The target is a rhodanese-like domain-containing protein from Rhodococcus.

Target sequence: MVELNSGSSVAPEVAHQVVSDGGMLIDVRRVATREEAGVINGAISVLKPDVTIRFGSGGDLEHAARDRPIVVFCTSEGGSGPVVEQLAAMGFTPVVHVSGGYPAWRGAGLDPLPESATGSWS

Starting nanobody (VHH) binder, numbered sequentially: QVQLVESGGGLVQAGGSLRLSCAASGSLSSFSRMGWYRQAPGKERELVAAIYIIAGITYYADSVKGRFTISRDNAKNTVYLQMNSLKPEDTAVYYCAARDRRSGELYWGQGTQVTVSS

Folding the sequences together gives this model.
């Protein structure tokens, strides 16, 4: 049995299951990186400097439920770790990131994320 | 129409244990995630524990880690919350919630009272 611990990294398969069950997937890679390496359909792109703006007052993600799981990824855990800490400080829980980042997600051969993964938590 | 019926609440002394049950009207496999929320008087409802039904992945709020355990019995269409080492701060109405896998709709039970006396 896998337990989600806020602030930790999780295997791509675990991250996929969390997002498929209604969690939010956040891509914090730079634009050039996404253009070169590809994207994950269903992920919301949020540049690292914009996290506070997007999730803060007046931002388009302001109303994301604070108990909705968030999965963050970058090219590596070093890139996503600071964002995980920032979202946790803003009151989100659980917040995790992808072990091995985008390359590990891509290499895991995962099914596409379902449309229901974008449903709101009410 | 999904129905969730909580049971197992009651009055218990600090340090005691209770087990909550949430019986679903249909197969648990129709849900992506089930969880327990609680609401104390004058406070907002908070997520306490959740289980992702297919993979068995669990989540616990920091305030209950190590004391509460979420589990399920697929044959009985029931999810449980085992609450050990109870504290007065755990006093609340506990609600079961389930998210339908296909529609994404969130269903709530009616709640069961847990009161922990010192």
């Amino acid at each position: 049995m896998v337990e989600l611990n806020s602030g930790s990294s999780v295997a791509p398969e675990v991250a996929h299951q969390v997002v498929s069950d209604g969690g939010m997937l956040i891509d914090v890679r730079r634009v050039a990186t996404r253009e070169e390496a590809g994207v994950i359909n269903g992920a919301i792109s949020v540049l690292k400097p914009d996290v506070t703006i997007r999730f803060g007052s007046g931002g388009d993600l302001e109303h994301a439920a604070r108990d909705r799981p968030i999965v963050v990824f970058c090219t590596s855990e070093g890139g996503s770790g600071p964002v995980v800490e920032q979202l946790a400080a803003m009151g989100f829980t659980p917040v995790v990131h992808v072990s091995g980042g985008y390359p590990a997600w891509r290499g895991a051969g995962l099914d596409p994320l379902p449309e229901s993964a974008t449903g709101s938590w009410s | 129409q999904v129905q969730l019926v909580e049971s197992g609440g009651g009055l218990v002394q600090a340090g005691g244990s209770l087990r909550l049950s949430c019986a679903a009207s249909g197969s648990l496999s129709s849900f992506s995630r089930m969880g327990w929320y609680r609401q104390a008087p004058g406070k907002e409802r908070e997520l306490v524990a959740a289980i992702y039904i297919i993979a068995g992945i669990t989540y616990y709020a920091d305030s209950v880690k190590g004391r509460f355990t979420i589990s399920r019995d697929n044959a009985k269409n029931t999810v449980y919350l085992q609450m050990n080492s109870l504290k007065p701060e755990d006093t609340a109405v506990y609600y079961c919630a389930a998210r339908d896998r296909r529609s994404g709709e969130l269903y709530w039970g009616q709640g069961t009272q847990v009161t922990v006396s010192s």

All structures and changes in binding described here are computed predictions, not measurements.

## Round 1

The mutations p.Arg101Glu/p.Arg102His replace two binder CDR3 arginines that have no stable contact with the target. Introduced into the starting design, the first baseline, they produce a predicted loss in binding. The variant cannot be placed reliably on the target, so contacts do not explain the loss.

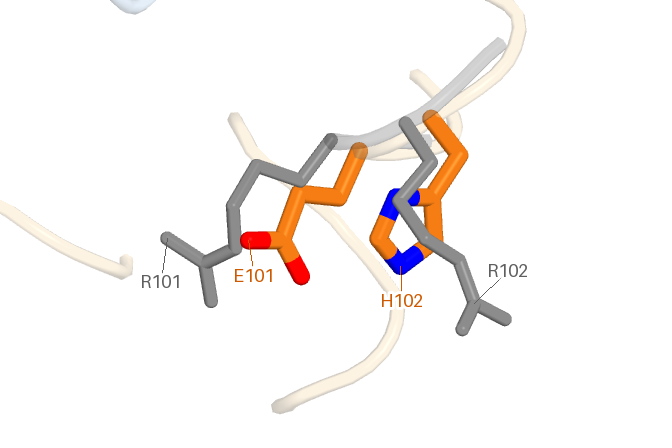
Binder mutations p.Arg101Glu/p.Arg102His, with old side chains gray and new ones orange; target residues, blue in close-ups, are too distant to appear here. Here and below, any dashes link polar atoms that lie close in one sampled model; the text follows the consensus of the predictions, so the two can differ.

## Round 2

In CDR1, p.Ser32Asp changes a serine lying against target Asp21. With this mutation, predicted affinity falls. No dependable complex emerges, but repulsion between neighboring carboxylates is a plausible cause.

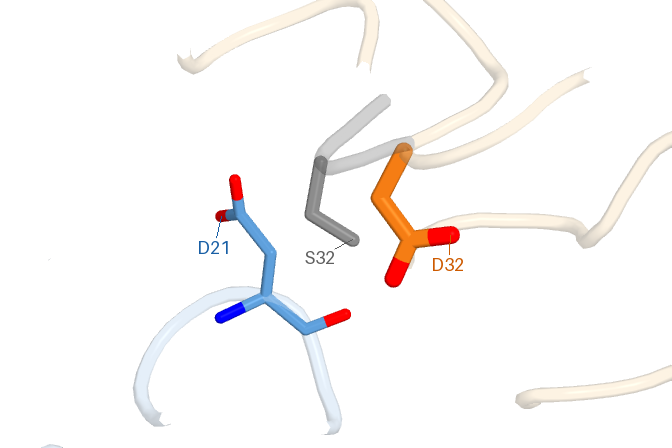
Binder p.Ser32Asp beside target Asp21.

## Round 3

The pair p.Thr58Asn/p.Arg102Lys alters the unengaged binder Arg102 and CDR2 Thr58, which touches target Met1 and forms backbone hydrogen bonds with target Val2 and Leu4. Modelled association is disfavored relative to the baseline. The geometry is uncertain; losing a β-branched residue, which suits an extended backbone, may contribute.

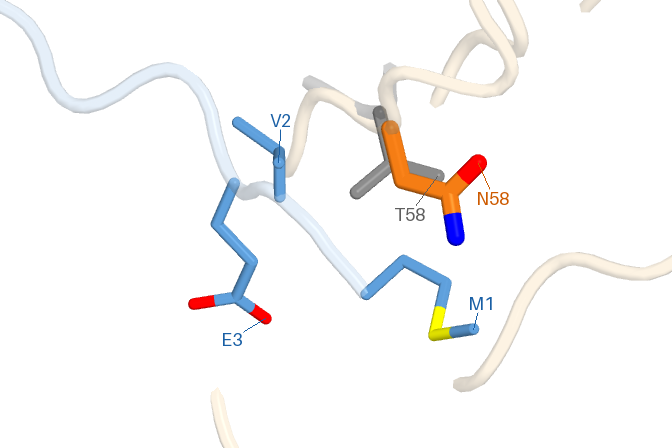
Binder p.Thr58Asn with target Met1, Val2 and Glu3.

## Round 4

In p.Arg33Phe/p.Tyr59Met, the original arginine grazes target Asp67, Pro69 and Trp121, while the tyrosine hydrogen-bonds to target Thr93 and rests against Pro94. The variant is predicted to engage the target less strongly than the baseline. Its placement is unresolved, though methionine lacks the hydroxyl that probably serves the Thr93 bond.

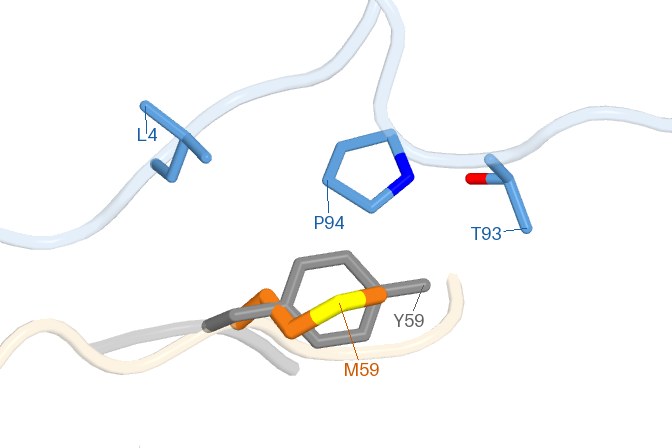
Binder p.Tyr59Met with target Leu4, Thr93 and Pro94.

## Round 5

In CDR3, p.Arg99Lys replaces an arginine lying against target Trp121. The computed outcome is a loss of binding, with no reliable arrangement of the partners. Because the charge is preserved, the flat guanidinium group, which can stack on an indole ring, may be what matters.

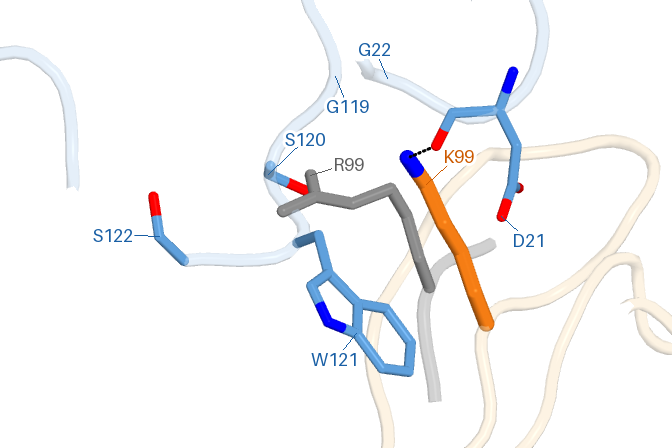
Binder p.Arg99Lys near target Asp21, Trp121 and Ser122.

## Round 6

The mutations p.Arg101Tyr/p.Leu106Phe put aromatic rings at CDR3 positions that lack persistent target contacts. Introduced into the baseline, they produce a predicted loss in binding. No trustworthy complex is available to explain it.

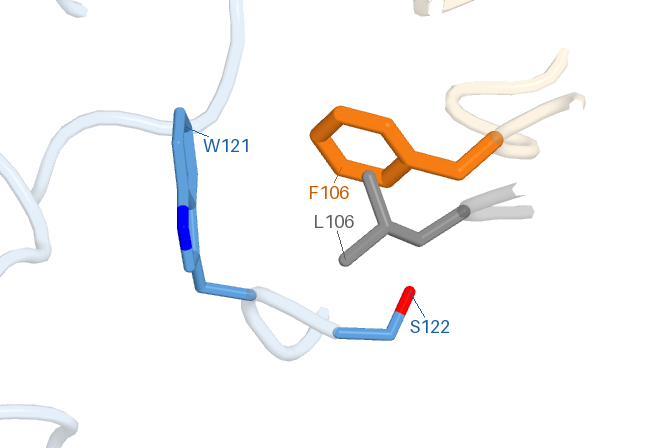
Binder p.Leu106Phe near target Trp121 and Ser122.

## Round 7

The pair p.Arg33Glu/p.Tyr59Phe reverses a binder charge near target Asp67 and removes the hydroxyl of the tyrosine bonded to target Thr93. With these mutations, expected affinity falls. The new contacts are uncertain, and either repulsion from Asp67 or a lost hydrogen bond could be responsible.

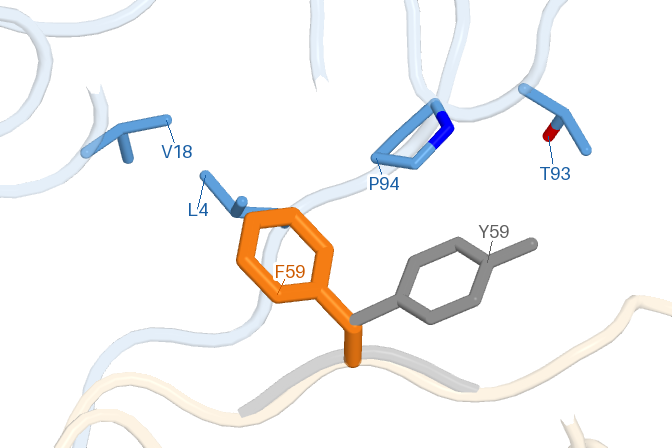
Binder p.Tyr59Phe, overlaid on the baseline pose, with target Leu4, Val18, Thr93 and Pro94.

## Round 8

In CDR2, p.Tyr52Val shrinks a residue that meets target Leu4, Val18 and Asp21. Predicted association is disfavored relative to the baseline. No binding mode is established, but valine is probably too short to span the surface the ring covers.

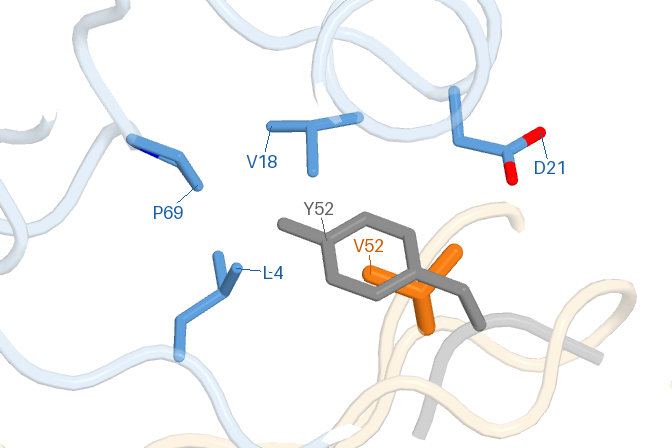
Binder p.Tyr52Val with target Leu4, Val18, Asp21 and Pro69.

## Round 9

The mutations p.Thr58Ala/p.Arg99Asp trim the threonine paired with the target's N-terminal segment and replace the arginine on target Trp121 with an acid. The variant is modelled to engage the target less strongly than the baseline. Its orientation is doubtful, and the loss of β-branching, the guanidinium or both may be at fault.

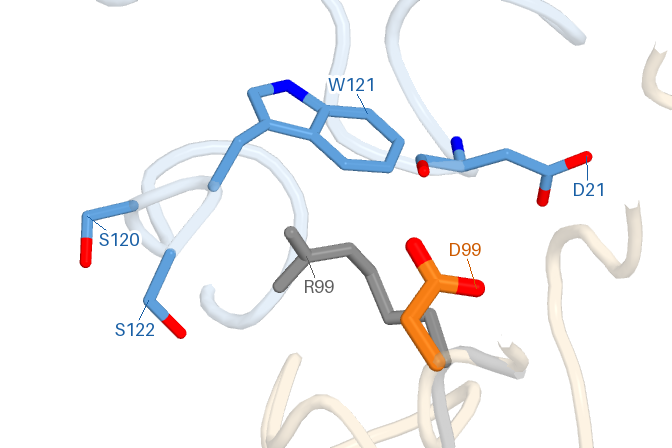
Binder p.Arg99Asp, overlaid on the baseline pose, with target Asp21, Ser120, Trp121 and Ser122.

## Round 10

In p.Leu28Ile/p.Ala55Ser, the CDR1 leucine has no lasting target contact and the CDR2 alanine touches target Gln17. The predicted outcome is essentially no change, and neither mutation is kept. Binder Ile28 stays unengaged, while Ser55 retains Gln17 and adds backbone and side-chain hydrogen bonds to target Asp21. The contacts do not explain why these bring no net benefit.

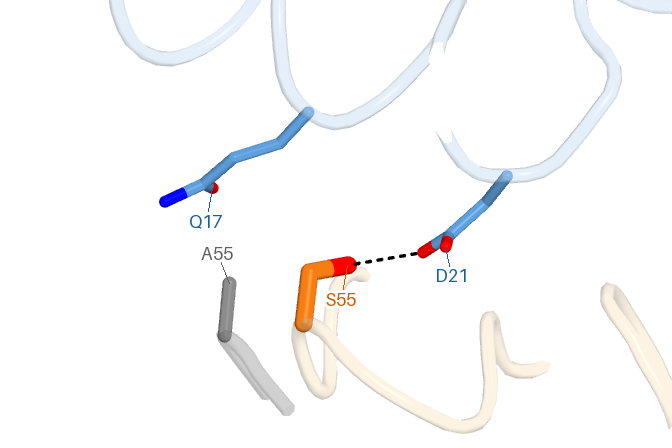
Binder p.Ala55Ser with target Gln17 and Asp21.

## Round 11

The mutation p.Ala55Tyr enlarges the same alanine beside target Gln17. It produces about no net change in computed binding, so the starting design remains the baseline. Tyrosine likewise touches only Gln17, suggesting that the extra bulk is tolerated but unused.

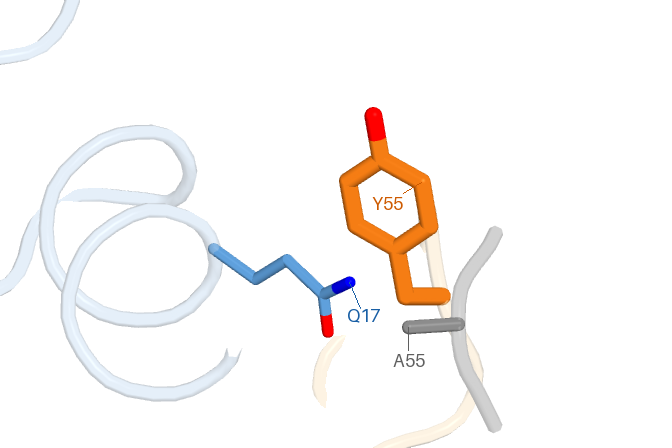
Binder p.Ala55Tyr beside target Gln17.

## Round 12

The mutation p.Arg33Tyr replaces the CDR1 arginine that skims target Asp67, Pro69 and Trp121. Predicted affinity rises, and the variant becomes the baseline. Binder Tyr33 hydrogen-bonds to Asp67 and lies along the target loop from Asp67 to Pro69. Elsewhere, binder Ser32 reaches target Trp121, and the backbones of binder Ile53 and Ile54 hydrogen-bond to target Asp21. The ring probably fits this loop better than a flexible arginine and helps seat CDR2.

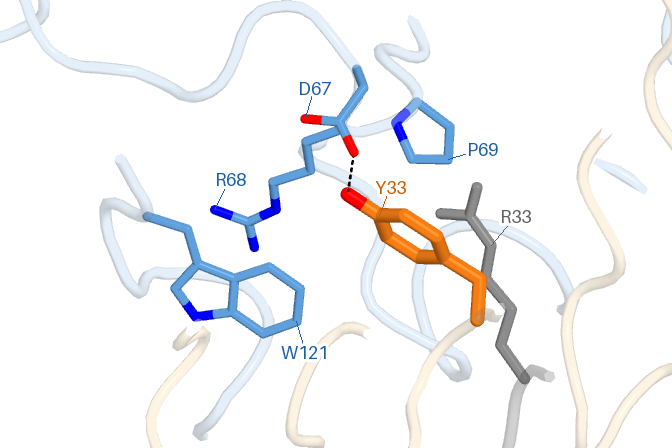
Binder p.Arg33Tyr with target Asp67, Arg68, Pro69 and Trp121.

## Round 13

The pair p.Arg99Tyr/p.Leu106Phe replaces an arginine that now forms a salt bridge with target Asp67 while touching Trp121, and a leucine that brushes Asp67. Modelled association is strongly disfavored relative to the baseline. The complex is poorly defined; losing the salt bridge is a likely contributor, although the two effects are not separated.

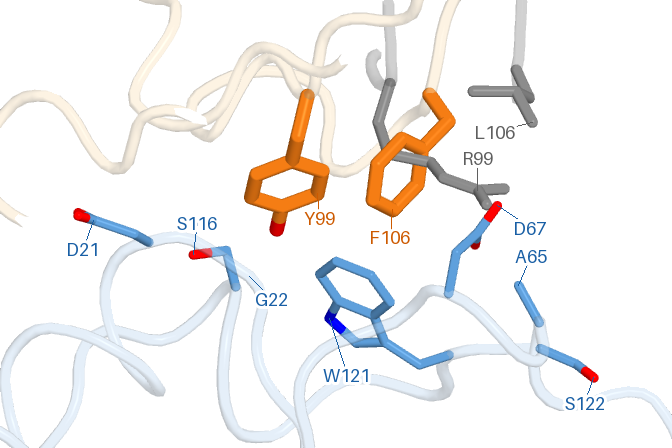
Binder p.Arg99Tyr/p.Leu106Phe near target Asp21, Asp67, Trp121 and Ser122.

## Round 14

The mutations p.Tyr33Lys/p.Tyr52Phe alter the binder tyrosine on the target's Asp67 loop and the CDR2 tyrosine now touching target Pro69. The variant is predicted to engage the target far less strongly than the baseline. It has no dependable placement, but exchanging the position 33 ring for a flexible cation may undo the fit gained in round 12.

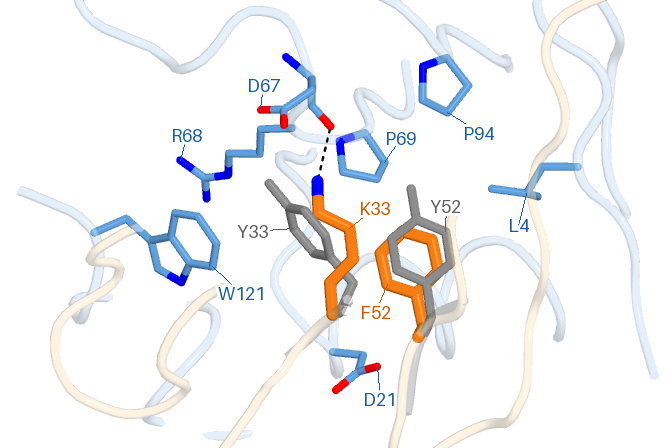
Binder p.Tyr33Lys/p.Tyr52Phe near target Asp21, Asp67, Pro69 and Trp121.

## Round 15

The pair p.Tyr33Phe/p.Ile57Ser removes the hydroxyl from the tyrosine bonded to target Asp67 and shortens an isoleucine against target Val2 and Leu4. The computed outcome is a large loss of binding. New contacts cannot be assigned, and the missing hydroxyl, the reduced hydrophobic surface or both could account for it.

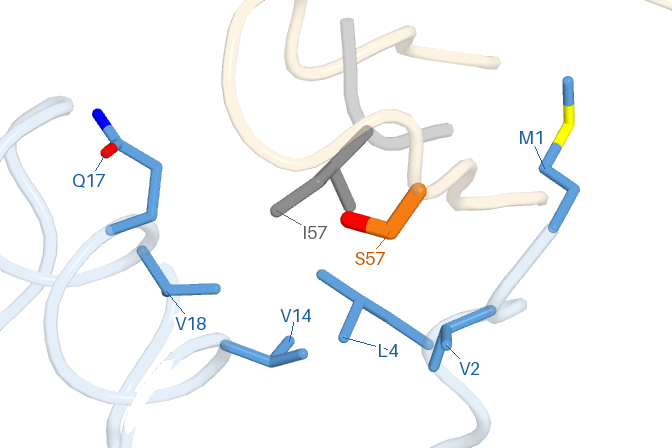
Binder p.Ile57Ser near target Val2, Leu4, Val14 and Gln17.

## Round 16

In p.Thr58Val/p.Leu106Arg, the threonine touches target Met1 and pairs with the backbone of Val2 and Leu4, while the leucine only grazes target Asp67. Together the mutations produce a predicted gain in binding, and both enter the baseline. Binder Val58 preserves the threonine's contacts and adds target Glu3, and binder Arg106 forms a salt bridge with Asp67. Binder Tyr33 trades Asp67 for target Trp121; at target Asp21, binder Tyr52 gains contact and Ser32 loses a hydrogen bond. Retained β-branching and the new charge pair may both help, but neither mutation is tested alone.

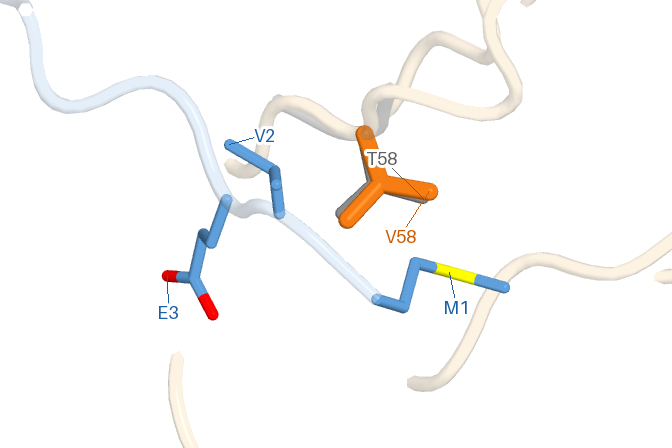
Binder p.Thr58Val with target Met1, Val2 and Glu3.

## Round 17

On its own, p.Ile57Ser replaces the CDR2 isoleucine resting against target Val2. Expected affinity falls sharply. The serine touches target Leu4 instead. Binder Tyr33 and Tyr52 lose target Trp121 and Asp21, respectively, although binder Ser32 and Ala55 gain contacts with Asp21. A hydrophobic side chain here probably anchors CDR2 on the target's N-terminal segment.

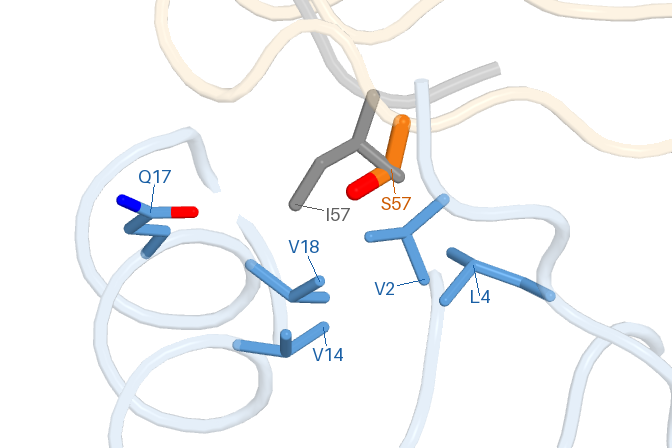
Binder p.Ile57Ser with target Val2, Leu4, Val14, Gln17 and Val18.

## Round 18

On its own, p.Ala55Ser changes an alanine that touches target Gln17 and now hydrogen-bonds to target Asp21 through its backbone. Predicted association is strongly favored over the baseline, and the mutation is kept. Serine preserves these contacts and adds a side-chain hydrogen bond to Asp21, while binder Tyr33 gains target Gly22. The hydroxyl probably reinforces a loop already seated on the carboxylate. The contrast with round 10 may reflect the intervening mutations or the absence of p.Leu28Ile.

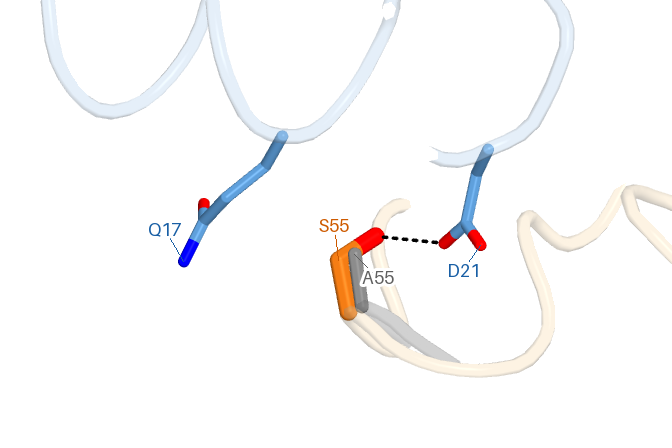
Binder p.Ala55Ser with target Gln17 and Asp21.

## Final design and target preferences

The best design carries p.Arg33Tyr/p.Ala55Ser/p.Thr58Val/p.Leu106Arg. It is predicted to bind far better than the start, with a confidently modelled interface.

Final sequence: QVQLVESGGGLVQAGGSLRLSCAASGSLSSFSYMGWYRQAPGKERELVAAIYIISGIVYYADSVKGRFTISRDNAKNTVYLQMNSLKPEDTAVYYCAARDRRSGERYWGQGTQVTVSS

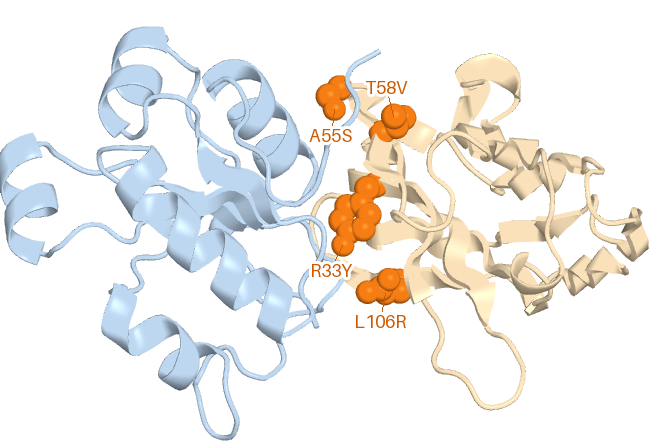
The final complex, with the target pale blue, the binder pale orange and side chains differing from the start as orange spheres.

Along the target's N-terminal segment, the predictions favor backbone pairing through a β-branched binder residue such as Val58. It is flanked by hydrophobic Ile57 and by Tyr59, which also reaches target Thr93 and Pro94. Around target Asp21, they favor hydrogen-bond donors from the binder's Ile54 backbone and Ser55, with the Tyr52 ring alongside and a salt bridge from Arg101. Across target Asp67, Pro69 and Trp121, they favor tyrosine at binder position 33 and arginines at 99 and 106, supported by a hydrogen bond from framework Tyr37.

The predictions disfavor an acid at binder position 32, valine at 52, serine at 57 and even a conservative lysine at 99. Replacing binder Tyr33, Tyr59 or Arg101 also appears unfavorable, although that evidence comes only from paired mutations.